# Designing an antibody Fv against a Listeria grayi protein

The target is the SpaA-like prealbumin fold domain-containing protein from Listeria grayi.

Target sequence: MTKGLLPGKYTIIETKAPPGYLRNTTAQNIIITENSLKPLEIVMINKPILGSVELIKKDAAAASKKLKGAEFKLLSKDGKTLKPQLLTDKEGKIIVRDLLPGEYIFKETKAPKGYLLSKVPLAFTIESNQTKTIKLIALNKKIKKKG

Starting Fv, numbered sequentially along each chain: VH: QVQLQQSGPGLVKPSGTLSLTCAVSGASVTSPFWWSWVRQSPGRGLEWIGGIDGDRETLYSPSLKSRVTMSVDQPKNQFSLHLTSVTAADTAVYYCARWTRSDQYWGQGTLVTVSS VL: DIQLTQSPSSLSVSVGDRVTITCRASQAIGLYLAWYQQKPGKAPKLLLYAADILQSGVPSRFSGSGSGTDFTLTISSLQPEDFATYYCQHYDDLIFFGGGTKVEIK

Backbone model:
Amino acid sequence: MTKGLLPGKYTIIETKAPPGYLRNTTAQNIIITENSLKPLEIVMINKPILGSVELIKKDAAAASKKLKGAEFKLLSKDGKTLKPQLLTDKEGKIIVRDLLPGEYIFKETKAPKGYLLSKVPLAFTIESNQTKTIKLIALNKKIKKKG
Amino acid sequence: QVQLQQSGPGLVKPSGTLSLTCAVSGASVTSPFWWSWVRQSPGRGLEWIGGIDGDRETLYSPSLKSRVTMSVDQPKNQFSLHLTSVTAADTAVYYCARWTRSDQYWGQGTLVTVSS
Amino acid sequence: DIQLTQSPSSLSVSVGDRVTITCRASQAIGLYLAWYQQKPGKAPKLLLYAADILQSGVPSRFSGSGSGTDFTLTISSLQPEDFATYYCQHYDDLIFFGGGTKVEIK
């Protein structure tokens, strides 16, 4: 409610976003007249800051060896499936974008060929102002062969 | 915020059973974490006891396996440790933890003394 | 069973010093090594996993190196809040801890 303003043209801009939101850079122009019978109401919409995560799968014995073909689920902290099938690419990477603030879990569901499945999950947290990508490293151990 | 609150008796008689419970708030005990127990004593240092996952599968330290059981009480959102046939060597501070490779939450610790 | 031997068992150091702690495994463990910090009366806190990956929120003055059997934790410039006991841990199928290294004020 803008009271005490003289009639005329005004521009309203958001100078600071609420915590956890992107600033709305769209200016709104308003006109105040002497015949205004109600307070002027203006609505500005802010979009939340969304986070991202990068998981890299490596050989447990050889840090330079990245592993394609590991399959993961991305889960909420309560175990709800958010992404049911994520596969590491030729660089050993999975990238997930557009995550709301909260805690998340990667659970491996299929190991790369020749590797043992990792049963212990990886957890990470997206903070409300998280603009940098969270990085995680997951390891797989080769299946031991005799011969 | 995830919090782990431990409870259970701090004194256990020799040959008795050590029983501890860890109450979980801010997460579900059925979530796909390992719900783990670790103990610490001056003579033995830090020692992993074992864990139970959200699907009730267990993994126990080989040295304690014959005396250890772990369980989940889903309605109460708790997980528990039972260690039978205790001796003075089992005197330690016991910790529960929510366990992943990259992140962990720990209980406050409970000193359990095994004494007559 | 995997045995982890930490060296030294204790250190007397000053704020600002570079601190190096070593952990030796009784057999090759690849990159399955973590480092923990513990202050008196508190639970251990995870610092690093996979030998050299900092856990979220851990200051960059902490770093890890090594693979196989020989691992090192380094604190590049010790801060007052870094006086604590540090443990290495192997975490493959089973979990084993080192004996600890107490870092105390000189």

All structures and binding outcomes here are computed, not measured.

## Round 1: VH S28T, VL L31A and VL Y49P

Is this variant predicted to bind better than the starting design?

No, far worse, and no reliable complex emerges. Originally, VL Leu31 rests against target Ala60, Ala63 and Leu139, while VL Tyr49 hydrogen-bonds to the backbone of target Ile137. Alanine may lose that packing and proline may distort the framework, but the three effects cannot be separated.

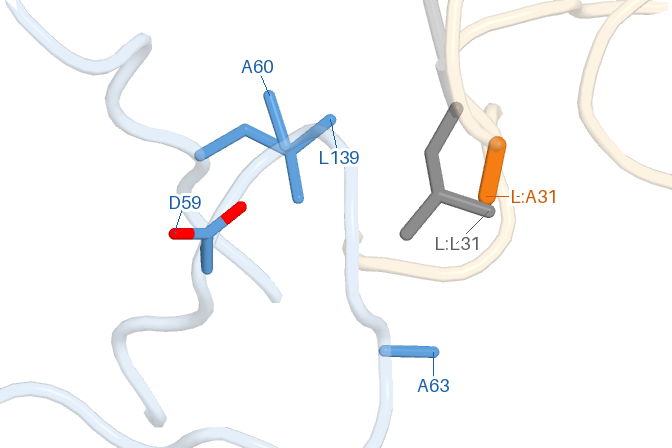
VL L31A overlaid on the earlier pose, with the old side chain gray, the new one orange, and target Asp59, Ala60, Ala63 and Leu139 blue. The close-ups each come from a single predicted structure, whose polar contacts are dashed; the text goes by what most predictions agree on, which may be fewer bonds.

## Round 2: VH P32A and VL Y32F

True or false: this pair loosens predicted binding?

False; it tightens, making this the running best. VL Phe32 keeps tyrosine's contacts with target Ala60, Leu139 and Lys141, so the hydroxyl seems dispensable. VH Ala32 retains target Ile105 but loses Leu75. Nearby, VH Ser31 and Phe33 gain packing against target Asp78 and Lys77, respectively, perhaps because removing proline relaxes the loop.

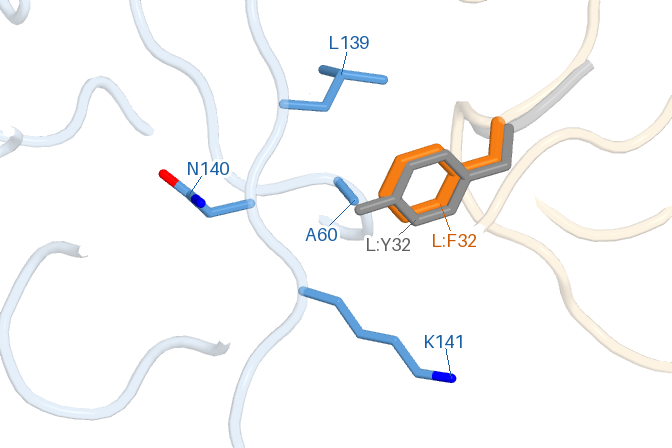
VL Y32F beside target Ala60, Leu139 and Lys141.

## Round 3: VH S28H, VL G30A and VL F32N

What do these mutations do to predicted affinity?

They lower it sharply, leaving the binding mode uncertain. VH Ser28 and VL Gly30 only graze the target, whereas VL Phe32 covers target Ala60, Leu139 and Lys141. Small, polar asparagine probably replaces that ring poorly, though the other mutations may contribute.

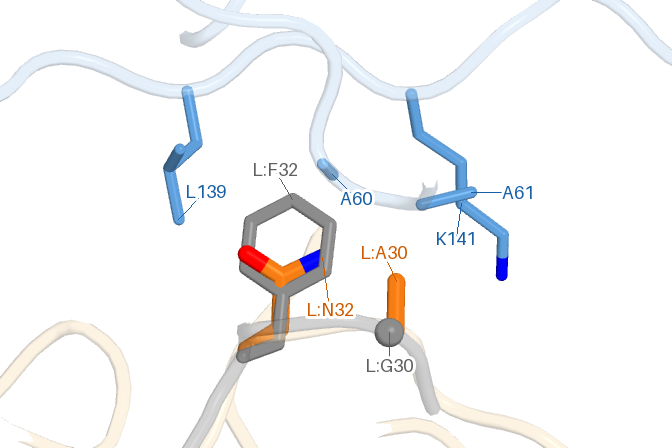
VL F32N and G30A near target Ala60, Ala61, Leu139 and Lys141.

## Round 4: VH S31Y and VH E57K

Would you expect tighter or looser binding than the running best?

Much looser, the prediction says. VH Tyr31 reaches target Leu75 and Gly79 but gives up serine's contact with Asp78 and hydrogen bond to the Lys77 backbone. VH position 57 has no steady contact either way, yet the salt bridge from VH Asp55 to target Lys107 disappears. Added positive charge may suit this lysine-rich surface badly.

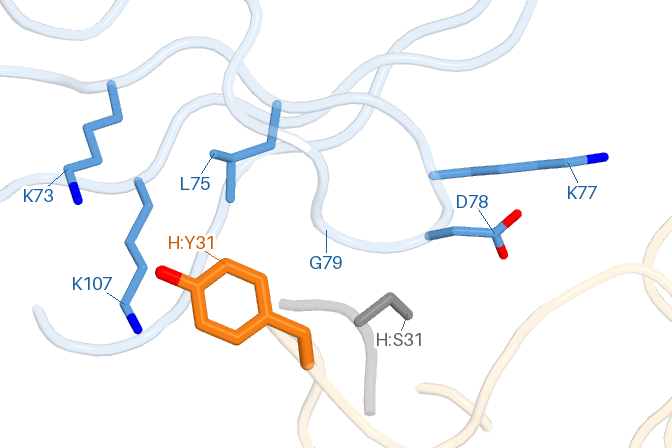
VH S31Y among target Leu75, Lys77, Asp78 and Gly79.

## Round 5: VH S28G, VH D55T and VH R98W

This variant should bind better than the running best: agree or disagree?

Disagree; predicted binding is far worse, with no trustworthy placement. The mutations remove the charges behind two salt bridges, VH Asp55 to target Lys107 and VH Arg98 to target Glu103, a plausible cause.

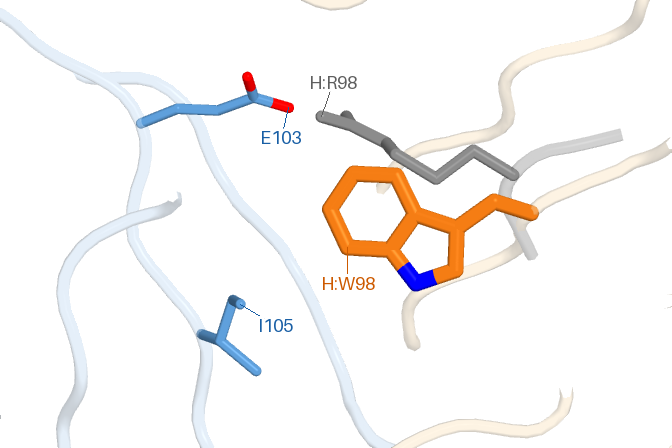
VH R98W overlaid on the earlier pose, beside target Glu103 and Ile105.

## Round 6: VL D92F

Is it true that this variant is modelled to bind less tightly?

Yes, much less, and its position on the target is unresolved. VL Asp92 forms a salt bridge with target Lys141, which bulky, uncharged phenylalanine cannot do. This lone mutation suggests that the pairing matters.

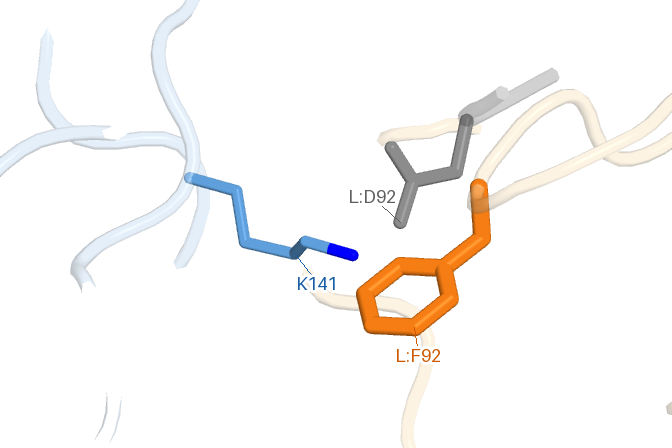
VL D92F beside target Lys141.

## Round 7: VL G30S and VL F32W

How does computed affinity respond?

It drops steeply, without a dependable structure. Tryptophan may be too large for the place VL Phe32 occupies against target Ala60, Leu139 and Lys141. Alternatively, the loop may need glycine's flexibility at VL position 30.

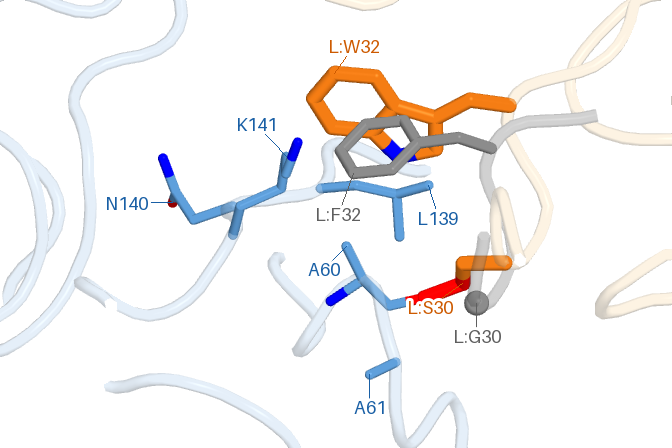
VL F32W and G30S near target Ala60, Ala61, Leu139 and Lys141.

## Round 8: VH F33Y

Could you tell whether predicted binding tightens or loosens?

It tightens, and the mutation is carried forward. VH Tyr33 lies against target Lys77 and Ile105, just as phenylalanine does. A hydroxyl may suit this partly polar patch, but the contacts do not explain the gain.

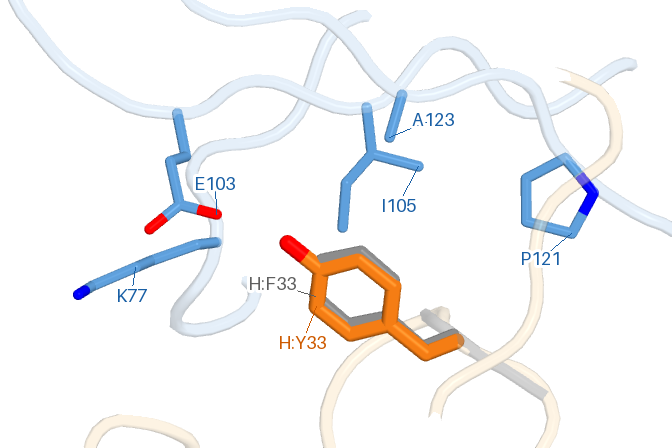
VH F33Y among target Lys77, Glu103 and Ile105.

## Round 9: VH S102A

Would you agree that this makes a better predicted binder?

No, it makes a far worse one. VH Ser102 hydrogen-bonds to the backbone of target Ala123, while alanine merely brushes Leu122 and Ala123. The hydroxyl probably anchors CDR-H3 to this target strand.

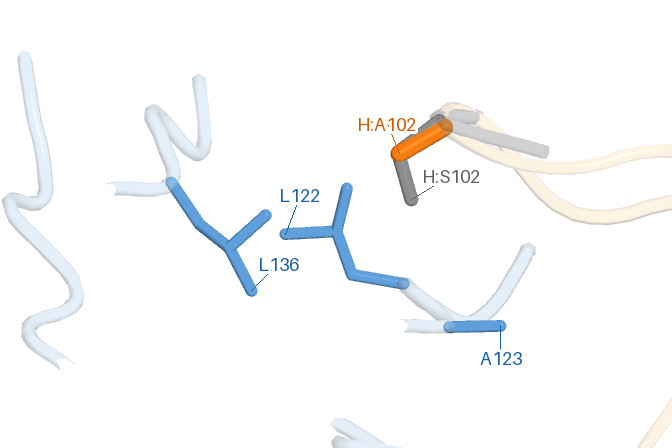
VH S102A near target Leu122, Ala123 and Leu136.

## Round 10: VH Y105F and VL G30L

True or false: modelled binding weakens?

True. VH position 105 skims target Glu103 with either ring. VL Leu30 adds packing against target Ala60, Ala61 and Lys141, and VH Thr100 gains a hydrogen bond to the target's Ala123 backbone. However, VH Trp34 loses its bond to the backbone of target Lys119. That loss, or the loss of glycine's flexibility, may outweigh the additions.

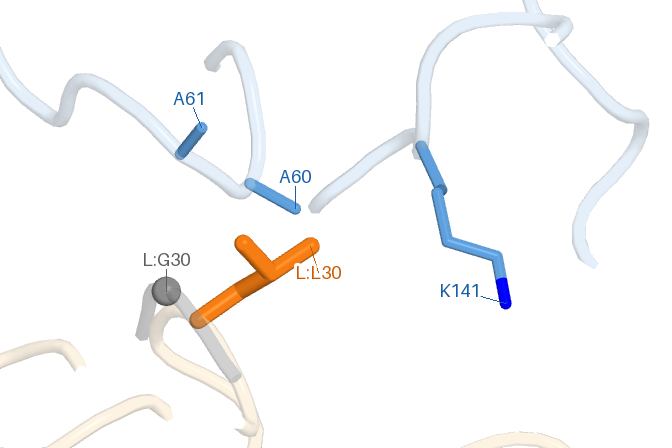
VL G30L beside target Ala60, Ala61 and Lys141.

## Round 11: VH S31I, VH L59F and VH S102N

What happens to predicted affinity?

It falls greatly. VH Asn102 keeps the hydrogen bond to target Ala123, VH Ile31 meets target Lys77 and Asp78, and VH Phe59 makes no lasting contact. Meanwhile, VH Gly26 and Tyr33 lose their hold on target Lys77, as does VH Ala32 on target Ile105. Branched isoleucine may be displacing CDR-H1.

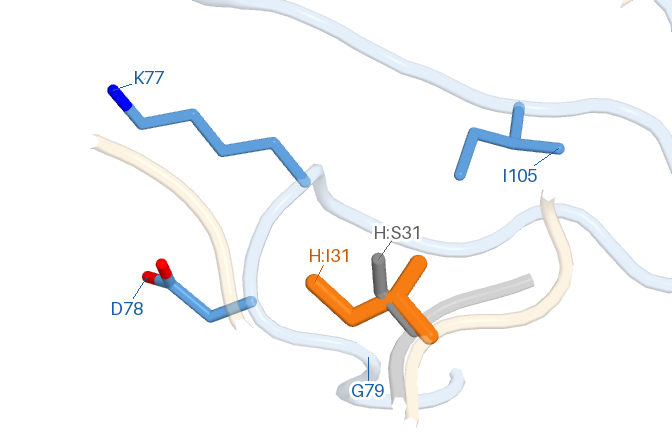
VH S31I near target Lys77, Asp78, Gly79 and Ile105.

## Round 12: VH G26F, VH S31G and VL Y91F

Is expected binding tighter or looser?

Neither; it is about equal, so the running best stays. VH Phe26 keeps the hydrogen bond to target Lys77, which uses the binder's backbone. VH Gly31 sheds packing against target Asp78, while VL Phe91 picks up target Val120 as VH Trp34 loses it. These and other exchanges appear to cancel.

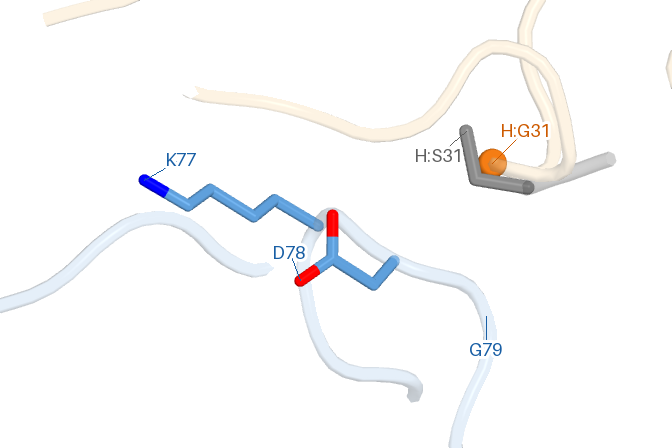
VH S31G beside target Lys77, Asp78 and Gly79.

## Round 13: VH D55N, VL L31I and VL F32Y

These mutations improve predicted binding: agree or disagree?

Disagree; it is far worse, with no convincing arrangement. VH Asn55 lacks the charge that pairs with target Lys107, and VL Ile31 branches differently where leucine meets target Ala63 and Leu139. The starting design accommodates VL Tyr32, so the other two are likelier causes.

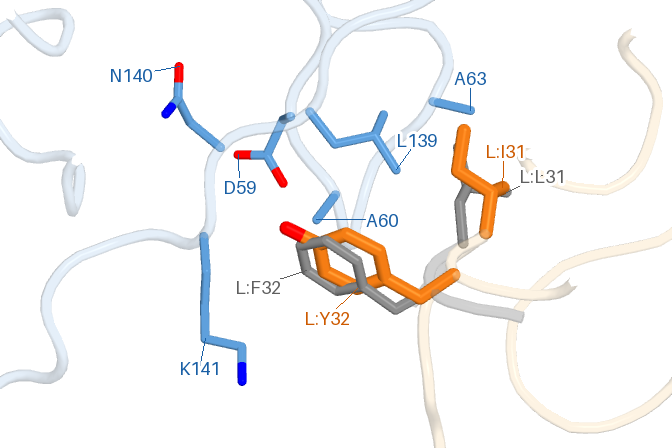
VL L31I and F32Y among target Ala60, Ala63, Leu139 and Lys141.

## Round 14: VH A32G, VH S102T and VL I53V

Is it true that computed binding loosens?

No, it tightens, and all three enter the running best. VH Thr102 keeps the hydrogen bond to target Ala123 and adds packing against Leu122, plausibly through its methyl group. VL Val53 still meets target Ile137, while VH Gly32 only grazes target Ile105. VH Arg101 and VL Asp93 gain hydrogen bonds to the target backbone at Val120 and Lys119, respectively, although VH Gly26 releases target Lys77 and VL Phe32 leaves target Lys141. No single mutation can take the credit.

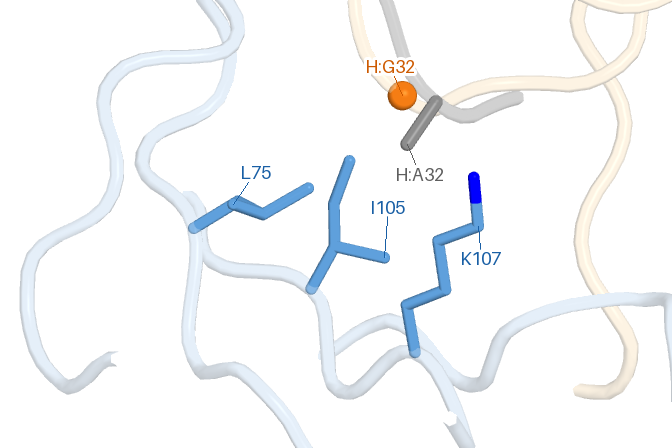
VH A32G near target Leu75, Ile105 and Lys107.

## Round 15: VH Y33E, VH T100F and VL D93Y

What does this trio do to modelled affinity?

It lowers it drastically, and no credible complex results. VH Glu33 removes a ring from target Lys77 and Ile105. VH Phe100 may crowd threonine's seat along target Pro121 to Ala123, and VL Tyr93 may forfeit the hydrogen bond to target Lys119.

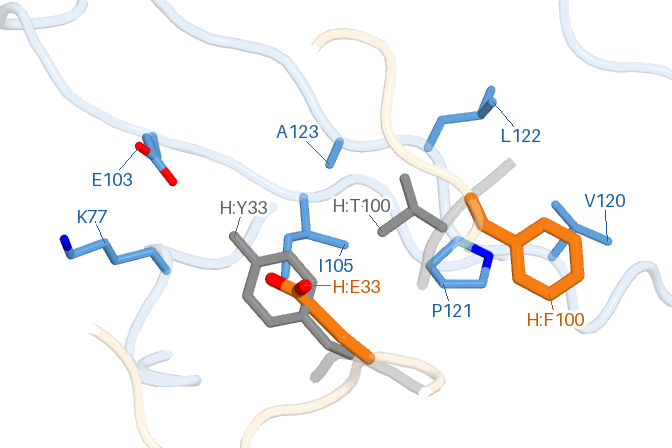
VH T100F and Y33E among target Lys77, Ile105, Pro121, Leu122 and Ala123.

## Round 16: VL Y49L

Would you say predicted binding becomes tighter or looser?

Neither; it holds roughly steady, and the running best keeps tyrosine. VL Leu49 loses both the hydrogen bond and the packing with target Ile137. Those contacts may be minor, or a new bond from VL Asp93 to the backbone of target Val120 may compensate.

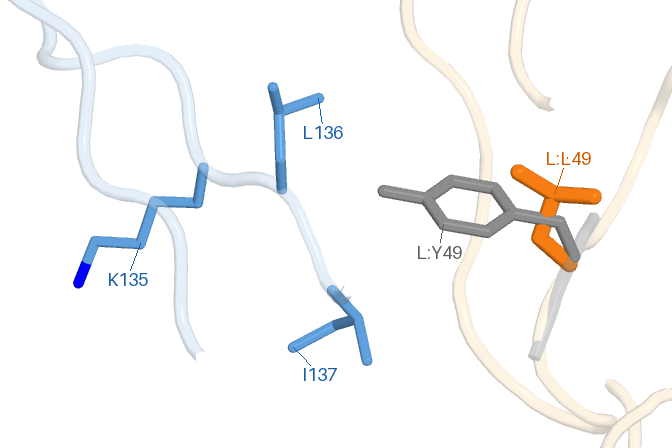
VL Y49L beside target Lys135, Leu136 and Ile137.

## The resulting design

The overall best comes from round 14 and is predicted to bind far better than the start. It carries VH P32G, F33Y and S102T, with VL Y32F and I53V.

Final sequence: VH: QVQLQQSGPGLVKPSGTLSLTCAVSGASVTSGYWWSWVRQSPGRGLEWIGGIDGDRETLYSPSLKSRVTMSVDQPKNQFSLHLTSVTAADTAVYYCARWTRTDQYWGQGTLVTVSS VL: DIQLTQSPSSLSVSVGDRVTITCRASQAIGLFLAWYQQKPGKAPKLLLYAADVLQSGVPSRFSGSGSGTDFTLTISSLQPEDFATYYCQHYDDLIFFGGGTKVEIK

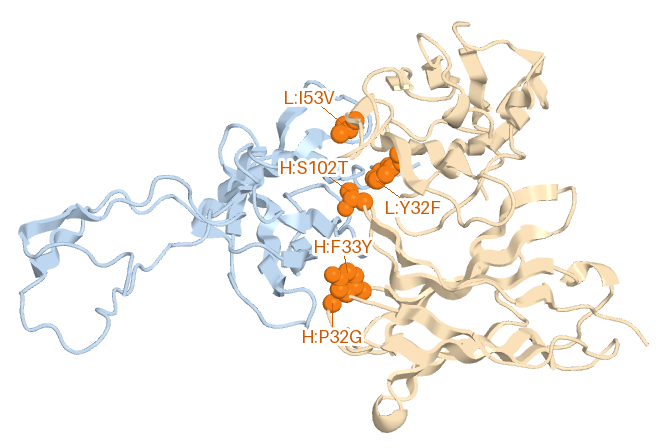
The final complex, with the target pale blue, the binder pale orange and side chains that differ from the start as orange spheres.

## What does this target want from a binder?

The predictions favor a CDR-H3 that follows target Val120 to Ala123 using VH Thr100, Arg101 and a small hydroxyl side chain at VH position 102. On either side, they favor VH Tyr33 against target Lys77 and Ile105, and hydrophobic VL Leu31 and Phe32 against target Ala60 and Leu139.

They also favor complementary charges: VL Asp92 for target Lys141 and, on less direct evidence, VH Asp55 for target Lys107 and VH Arg98 for target Glu103. VH position 26 and VL positions 49 and 91 appear more tolerant.

The clearest things to avoid are removing the hydroxyl at VH position 102 and trading VL Asp92 for a hydrophobic ring. Bulk at VH position 31, replacing VL Gly30, and asparagine or tryptophan at VL position 32 also accompany weaker predicted binding, though each is seen only alongside other mutations.